# Tuning a nanobody against a bacterial HPt domain

The nanobody studied here covers a mostly helical surface of a bacterial HPt domain-containing protein. Nonpolar side chains lie among polar and charged ones on these helices, and a short loop adjoins them.

Target sequence: MDFKHLANELGVGEDIFIELVDSWINSTGEDIVTLESVRDASDINKAVDYAHKIKGASFQLGFNEIAEVAKSVEIRARSGSIEGLAAALGELRTKRVEIMEFRKNFPTHA

Starting nanobody: DVQLVESGGGLVQPGGSLRLSCAASESNLSGYIMAWYRQGPGEQRELVAVIGRSGRGSYADSVKGRFTISRDNAKNMVYLLMSNLRPEDTAVYYCNRDVFGPWGQGTQVTVSS

Folding the sequences together gives this model.
């Protein structure tokens, strides 16, 4: 993960990009918890909405691998299925921890 | 649920100026990074300016030196001052929280003689 490169691709300074990463970590953490509550087809719109949200936020910051996991959940949910949701949430949790560790170790600038 | 309302758009001649405003109805914006995007006819939305929590702005190359993003946390407002406008600045302008929040209706800016 190269936050300097991703900041440049977005067109923002590194300090602003780091603020966006912190916001992404918090927002995605909350969205994962919400998605964990999805149990069946009566909650399918929640799966669509929150997967779409994680996908969009991840693409915006250039977290493309994470965005593709969320996209697969969104596509299945739009077709009426939450099959694979638990596995996708496990992947998203692991990826979020990886982003958190990289963020934690990212040097601060003056 | 956050709803952002953009205003201040209009028709302006090349070289003119406009100030866009972004208000939130039920959310405090002061803790968030705020951004302006624009979408021209048949184009994808593009990032124009971002303002950090401390008030530091960052700009797309196409608008540097002409546009200024600012925030007034006491009034819960974010602004985009656009100067020296050009026809290619014609677009619907949207504000967005943390660059990945929900989108509002936007405000139309048309630069034409």
């Amino acid at each position: 993960m190269d936050f300097k490169h991703l900041a440049n691709e977005l067109g923002v300074g590194e300090d602003i990009f780091i603020e966006l990463v912190d916001s992404w970590i918090n927002s995605t953490g909350e969205d994962i918890v919400t998605l964990e509550s999805v149990r069946d087809a009566s909650d399918i719109n929640k799966a669509v909405d929150y997967a779409h949200k994680i996908k969009g936020a991840s693409f915006q910051l250039g977290f493309n691998e994470i965005a593709e996991v969320a996209k697969s959940v969104e596509i299945r949910a739009r077709s009426g299925s939450i099959e694979g949701l638990a596995a996708a949430l496990g992947e998203l949790r692991t990826k979020r921890v990886e982003i958190m560790e990289f963020r934690k170790n990212f040097p601060t600038h003056a | 649920d956050v709803q952002l309302v953009e205003s201040g758009g209009g028709l302006v001649q090349p070289g003119g100026s406009l100030r866009l405003s972004c208000a939130a109805s039920e959310s405090n914006l002061s803790g968030y990074i705020m951004a302006w995007y624009r979408q021209g006819p048949g184009e994808q939305r593009e990032l124009v300016a971002v303002i950090g929590r401390s008030g530091r702005g960052s700009y797309a190359d196409s608008v540097k030196g002409r546009f200024t993003i600012s925030r007034d946390n006491a009034k819960n407002m974010v602004y985009l001052l656009m100067s020296n406008l050009r026809p290619e600045d014609t677009a619907v302008y949207y504000c967005n929280r943390d660059v990945f929040g929900p989108w509002g209706q936007g405000t139309q800016v048309t630069v034409s003689s």

Every structure and effect described here comes from computational prediction, not from measurement. Residues are numbered sequentially along each chain, without an antibody numbering scheme.

At the start, the binder's CDR2 loop lies against the target from Val12 to Ser23, CDR1 touches target Glu19 and Leu20, and CDR3 meets target Leu20, Ser23, Trp24 and Ala57. The framework reaches target Leu10 and Gln60.

## 1. G52P/R56E/G57N

In CDR2, Arg56 forms a salt bridge with target Asp15, while Gly52 and Gly57 graze target Ile16. Carrying these mutations, the modelled complex appears less stable than the starting one. No reliable pose emerges, but a glutamate could repel Asp15, and proline may strain the loop.

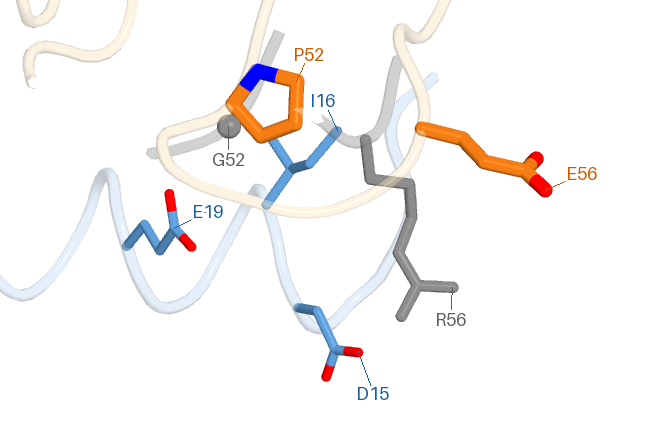
G52P and R56E near target Asp15, Ile16 and Glu19, with old side chains in gray, new ones in orange and target residues in blue. The close-ups each come from a single predicted structure, whose polar contacts are dashed; the discussion ignores those that don't recur across predictions.

## 2. V50P/Y59N

The binder's Val50 rests on target Val12 and Ile16, and Tyr59 skims target Gly11. Relative to the starting design, this pair makes the nanobody a poorer predicted binder. Its placement is uncertain, though proline, which lacks a backbone NH, may disturb the strand supporting CDR2.

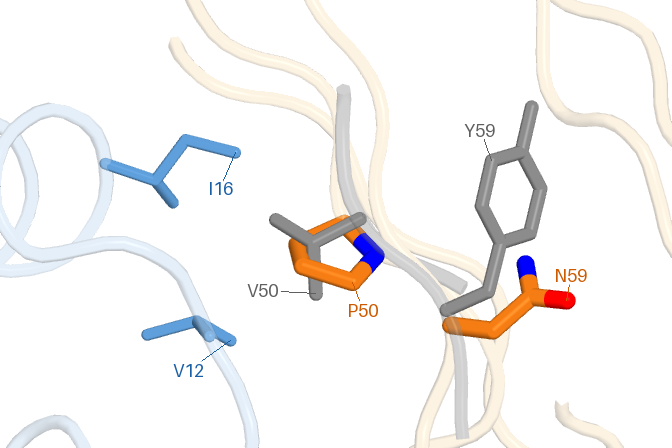
V50P and Y59N with target Val12 and Ile16.

## 3. R56K/G57F

Lysine replaces the arginine paired with target Asp15, and phenylalanine replaces the glycine near target Ile16. With both engineered in, the target is expected to find the binder an essentially unchanged partner.

Lys56 keeps the salt bridge and Phe57 hardly reaches Ile16, which probably explains the tie, although the binder's Asp98 loses its hydrogen bond to target Ser23. Neither mutation is kept.

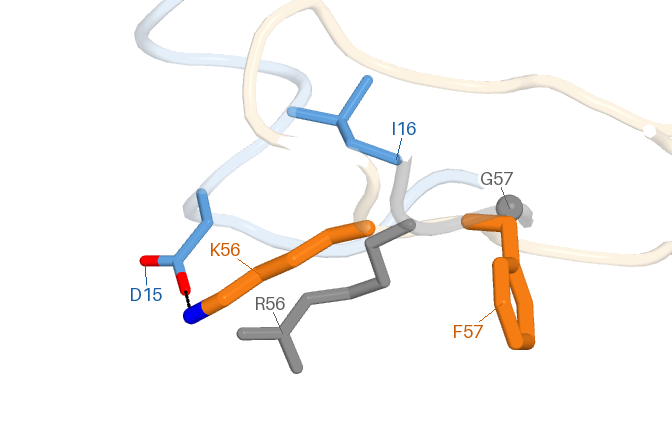
R56K and G57F beside target Asp15 and Ile16.

## 4. V50W/R56Y/D98L

The binder's Val50 contacts target Val12 and Ile16, Arg56 pairs with target Asp15, and Asp98 hydrogen-bonds to target Ser23. With all three replaced, the predicted complex looks far less stable than the starting one. There is no dependable pose; tryptophan may be too bulky, and both polar interactions are put at risk.

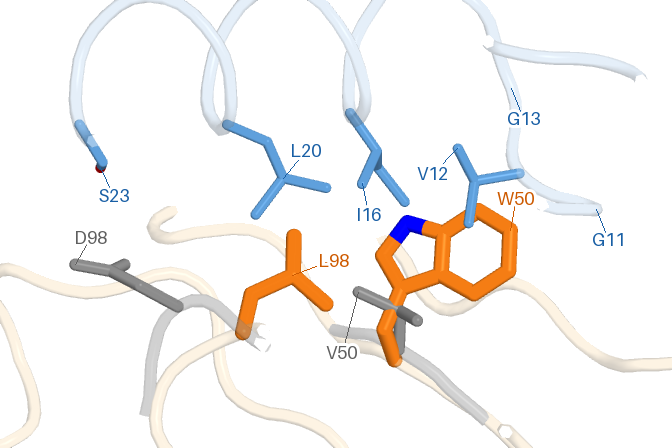
V50W and D98L laid onto the earlier pose, with target Val12, Ile16, Leu20 and Ser23.

## 5. G52E/F100T

The binder's Gly52 sits near target Ile16 and Glu19, and Phe100 lies against target Ser23, Trp24 and Ala57. These mutations make the nanobody a much poorer predicted binder than the start. Its position is unresolved, but threonine probably cannot cover what the ring did, and glutamate may repel Glu19.

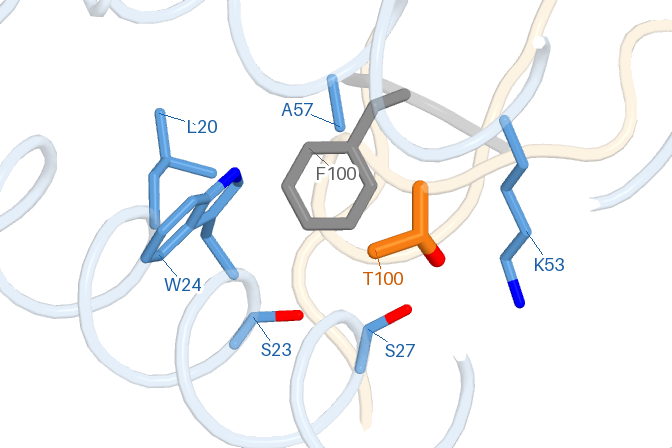
F100T with target Ser23, Trp24 and Ala57.

## 6. I33T/G57R/V99G

Ile33 in CDR1 and Val99 in CDR3 both cover target Leu20, while Gly57 brushes target Ile16. Given these mutations, the target is predicted to find the binder a far looser partner. No trustworthy pose results, but stripping nonpolar carbon from around Leu20 is a plausible cause.

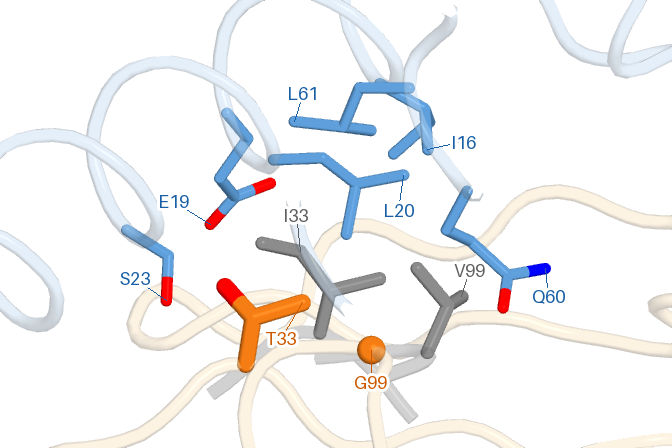
I33T and V99G around target Glu19, Leu20 and Ser23.

## 7. V50Y/R53K/S58N

The binder's Arg53 forms a salt bridge with target Glu19 and a hydrogen bond to target Ser23. Val50 and Ser58 touch target Val12, and Ser58 also bonds to the backbone of target Gly13. Carrying this trio, the computed complex appears much less stable than the start. The geometry is uncertain, and any of the three could be responsible.

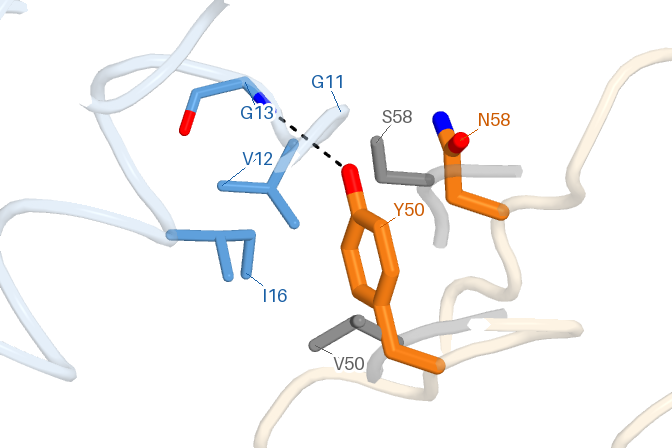
V50Y and S58N near target Val12, Gly13 and Ile16.

## 8. D98G

This mutation removes the CDR3 side chain that touches and hydrogen-bonds to target Ser23. Relative to the start, it makes the nanobody a poorer predicted binder. With no settled pose, we can only infer that the missing bond or a floppier loop is costly here.

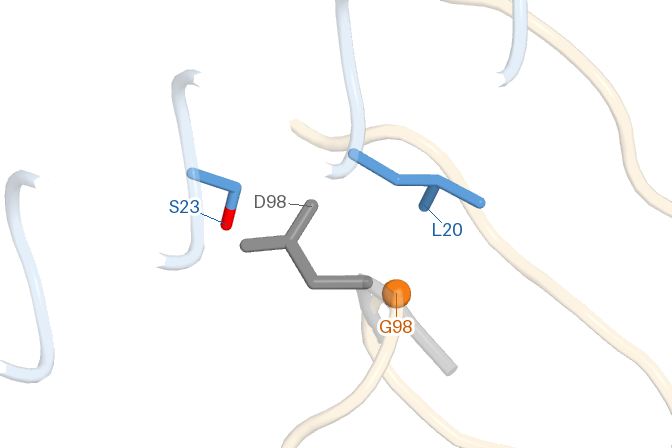
D98G beside target Leu20 and Ser23.

## 9. G31S/D98G/F100H

The binder's Gly31 has no lasting contact, Asp98 bonds to target Ser23, and Phe100 covers target Trp24 and Ala57. If these mutations are built in, the target is expected to find the binder a looser partner. The pose is unclear, and the two additions evidently do not rescue D98G.

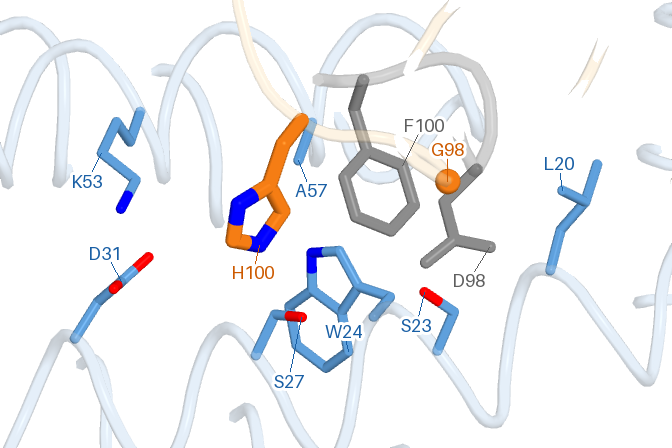
F100H and D98G with target Ser23, Trp24, Ser27 and Ala57.

## 10. G52S/S58D

In CDR2, Gly52 only grazes target Ile16 and Glu19, while Ser58 touches target Val12 and bonds to the backbone of target Gly13. With this pair, the modelled complex appears more stable than the start.

Both new side chains rest against Ile16, and Asp58 retains the backbone bond, a role well suited to a carboxylate. Closer packing may explain the gain, though neither mutation is tested alone. This becomes the best design so far.

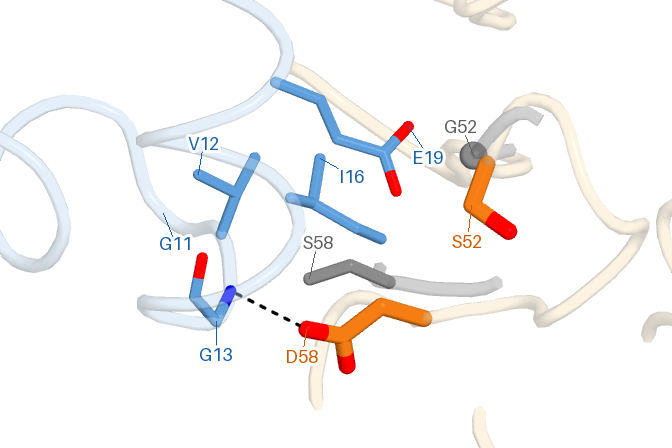
S58D and G52S with target Val12, Gly13, Ile16 and Glu19.

## 11. G57R/V99I/F100H

The binder's Gly57 now has no consistent contact. Val99 meets target Leu20 and Gln60, and Phe100 spans target Ser23, Trp24, Ala57, Gln60 and Leu61. Relative to the best design so far, these mutations yield a much poorer predicted binder.

Ile99 touches target Leu20 and Leu61, while His100 moves to target Ser27. Neither takes over the cover of Trp24 and Ala57, and CDR2 also loses packing, which may together explain the drop.

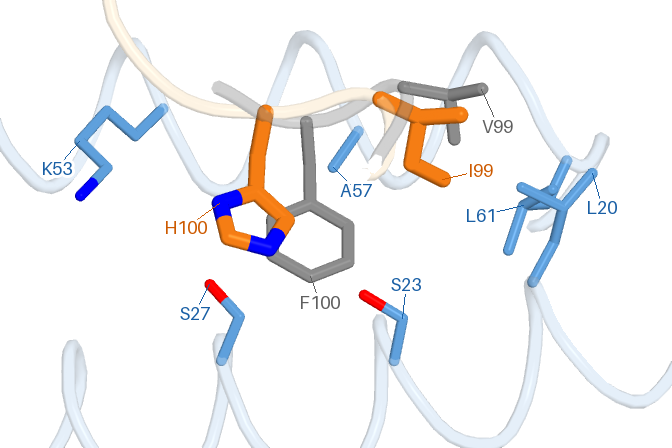
F100H and V99I near target Leu20, Ser27 and Leu61, with the old binder laid onto the new pose.

## 12. D98F/V99H/F100Y

These CDR3 positions supply a hydrogen bond to target Ser23 and cover the target's patch around Leu20, Trp24 and Leu61. With all three mutated, the target is predicted to find the binder a far looser partner. No pose is convincing; three adjacent rings may crowd the site.

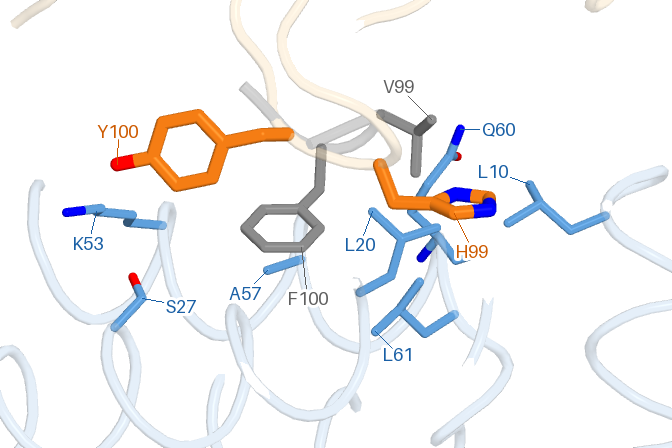
F100Y and V99H laid onto the earlier pose, with target Leu20, Ala57, Gln60 and Leu61.

## 13. D98G/F100H/G101D

The binder's Asp98 bonds to target Ser23, Phe100 fills the nonpolar patch, and Gly101 has no regular partner. Carrying these mutations, the computed complex appears more stable than the best design so far.

CDR3 rearranges. Val99 takes over the patch, the backbones of Arg97 and Val99 bond to target Ser23, and His100 reaches target Asn26, Ser27 and Glu30. Gly98 and Asp101 make only glancing contact. Since D98G and F100H fare poorly in variant 9, the shift may depend on Asp101 or on the revised CDR2. All three mutations are carried forward.

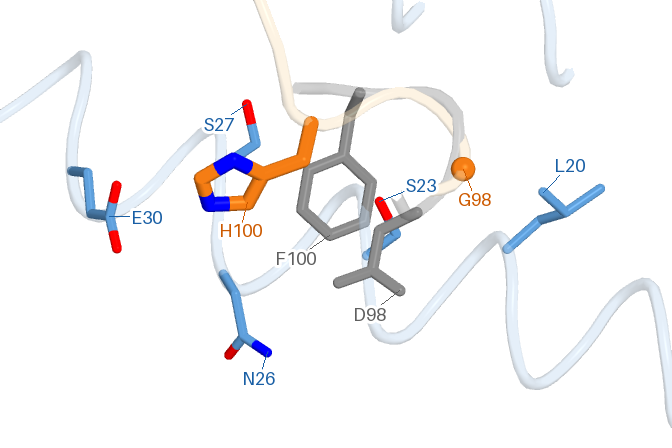
F100H and D98G near target Ser23, Asn26, Ser27 and Glu30, with the old binder laid onto the new pose.

## 14. S52R/H100Y/D101L

The binder's His100 hydrogen-bonds to target Glu30 and, through its backbone, to target Ser23, Ser27 and Lys53. Ser52 now skims target Ile16, and Asp101 skims Lys53. Against the best design so far, this variant is a much poorer predicted binder. It cannot be placed reliably, but larger side chains may disrupt either loop.

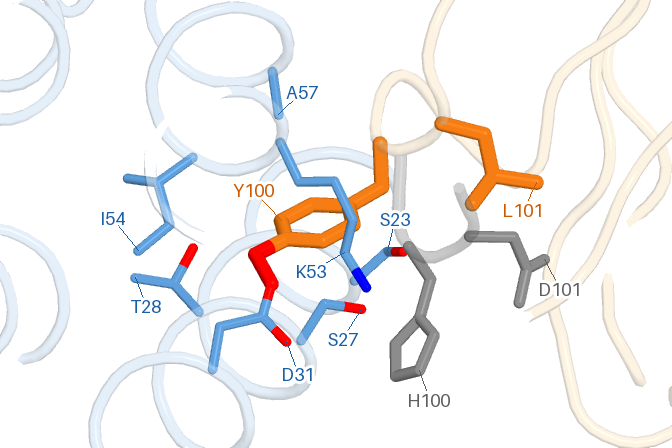
H100Y and D101L with target Ser23, Ser27 and Lys53.

## 15. R97K/G98D/D101E

In CDR3, the Arg97 backbone bonds to target Ser23, Gly98 brushes target Leu20 and Ser23, and Asp101 lies near target Lys53. After these changes, the target is expected to find the binder a much looser partner. The pose is undetermined. Aspartate at 98 may no longer fit the rearranged loop, though either charge-preserving swap could also matter.

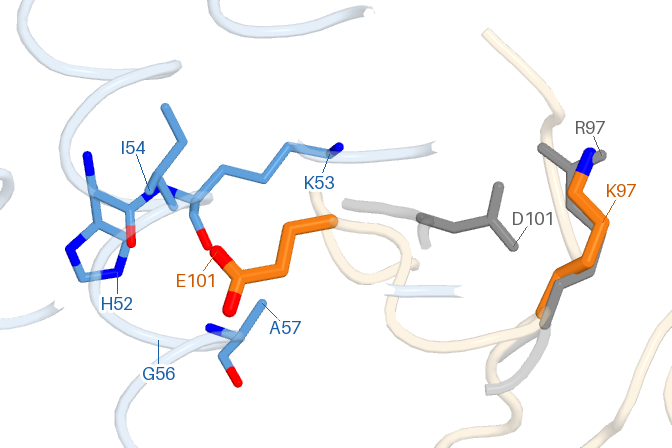
D101E and R97K laid onto the earlier pose, with target Lys53, Gly56 and Ala57.

## 16. G57R/V99I/P102L

The binder's Val99 occupies the nonpolar patch, Pro102 leans on target Lys53, and Gly57 has no persistent contact. With these mutations, the modelled complex appears more stable than the best design so far.

Ile99 keeps valine's contacts and adds target Leu20, while His100 settles against target Gly56 and Ala57. Arg57 and Leu102 contribute little direct contact. Isoleucine probably fills the patch better now that the loop has shifted, which could explain the contrast with variant 11, but removing proline may also help. All three are kept.

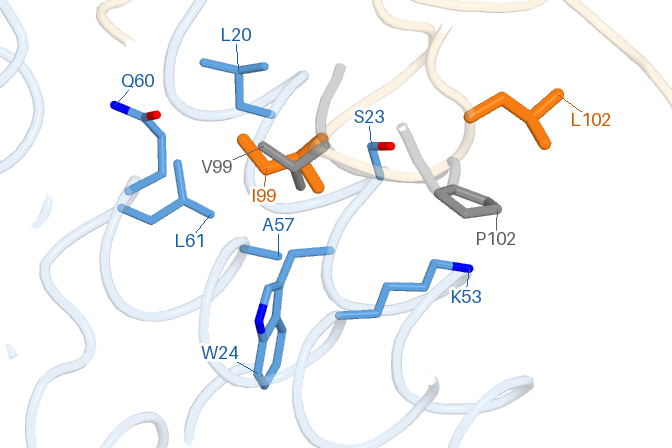
V99I and P102L with target Leu20, Trp24, Lys53 and Leu61.

## 17. S52G/I99V/H100F

Three binder positions return to their starting residues. Ser52 grazes target Ile16 and Glu19, Ile99 fills the patch, and His100 bonds to target Gln60 and the backbone of target Ala57. Relative to the best design so far, the reversions make a far poorer predicted binder.

Val99 lacks isoleucine's contacts with target Trp24 and Gln60, Phe100 cannot make histidine's hydrogen bonds, and Asp58 leaves target Ile16. Each loss may contribute.

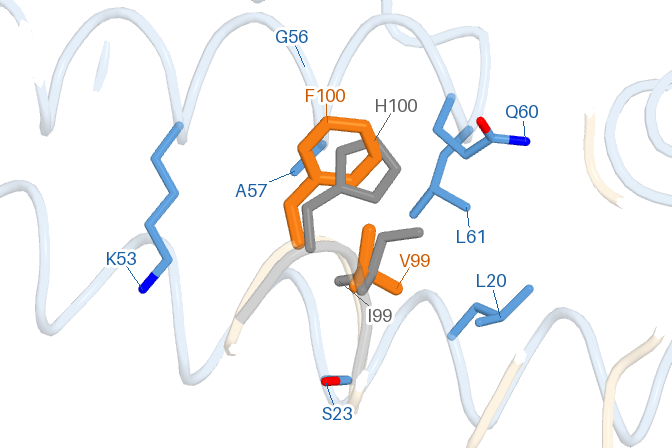
I99V and H100F with target Leu20, Gly56, Ala57 and Gln60.

## 18. R56S

The binder's Arg56 lies against target Asp15 and forms a salt bridge with it. If serine is engineered in, the target is predicted to find the binder a tighter partner.

Ser56 gives up the bridge and nestles against target Ile16. Exposed salt bridges often contribute little because water competes for both charges, so a small residue that packs closely may be worth more. R56S is carried forward.

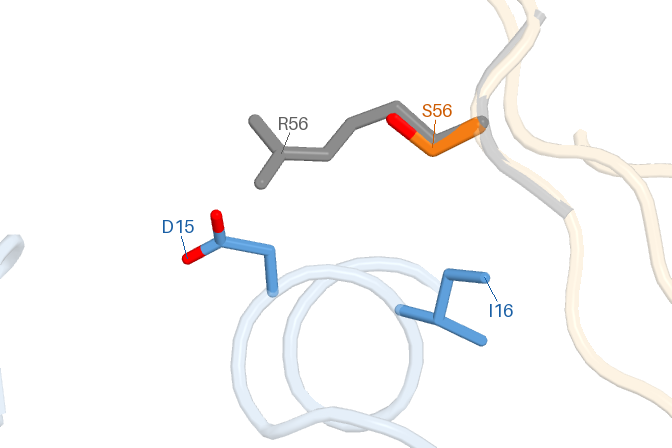
R56S beside target Asp15 and Ile16.

## 19. S52G/R57K/G98S

The binder's Ser52 and Arg57 lightly touch target Ile16, and Gly98 skims target Leu20 and Ser23. Carrying these mutations, the computed complex appears far less stable than the best design so far.

The new residues make little contact, and the losses lie elsewhere: Arg53 stops packing against target Glu19, Asp58 leaves target Ile16, and Ile99 loses its backbone bond to target Ser23. The mutated positions may therefore act by shaping the loops.

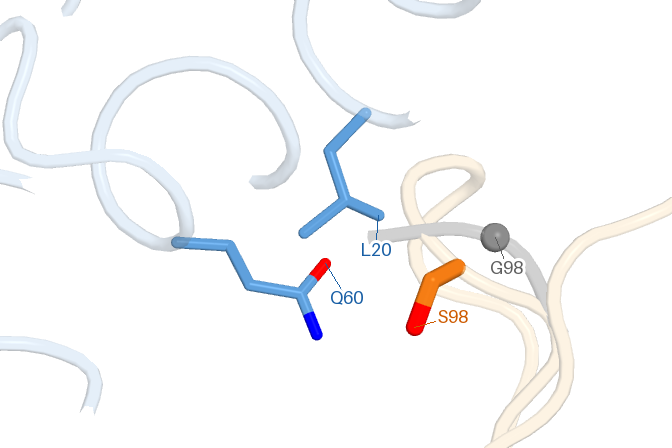
G98S near target Leu20 and Gln60, with the old binder laid onto the new pose.

## What this target wants from a binder

The best design overall is variant 18, predicted to bind far better than the start. It carries G52S/R56S/G57R/S58D/D98G/V99I/F100H/G101D/P102L.

Final sequence: DVQLVESGGGLVQPGGSLRLSCAASESNLSGYIMAWYRQGPGEQRELVAVISRSGSRDYADSVKGRFTISRDNAKNMVYLLMSNLRPEDTAVYYCNRGIHDLWGQGTQVTVSS

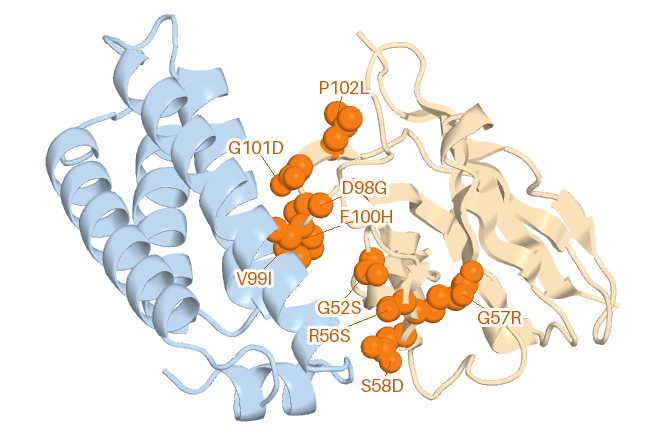
The final complex, with the target in pale blue, the binder in pale orange and side chains that differ from the start as orange spheres.

In CDR3, the predictions favor a nonpolar side chain on the target's Leu20, Trp24, Ala57 and Leu61, supplied here by Ile99. Polar partners suit the rim: His100 bonds to target Ala57 and Gln60, and Asp101 ends up bonded to target Ser23 and Ser27. Glycine at 98 is favored only with the rearranged loop.

In CDR2, they favor compact side chains around target Ile16, namely Val50, Ser56 and Asp58, with the last also bonding to the backbone of target Gly13. The salt bridge to target Asp15 is dispensable. The design also retains Arg53 on target Glu19, Ile33 on target Glu19 and Leu20, Leu47 on target Leu10 and Tyr37 on target Gln60, although none is tested alone.

The predictions disfavor combinations that put proline or a large ring at binder position 50, crowd position 52 or return it to glycine, or uncover the target's nonpolar patch. Mutations in CDR3 are best judged together, since the value of one can change with its neighbors.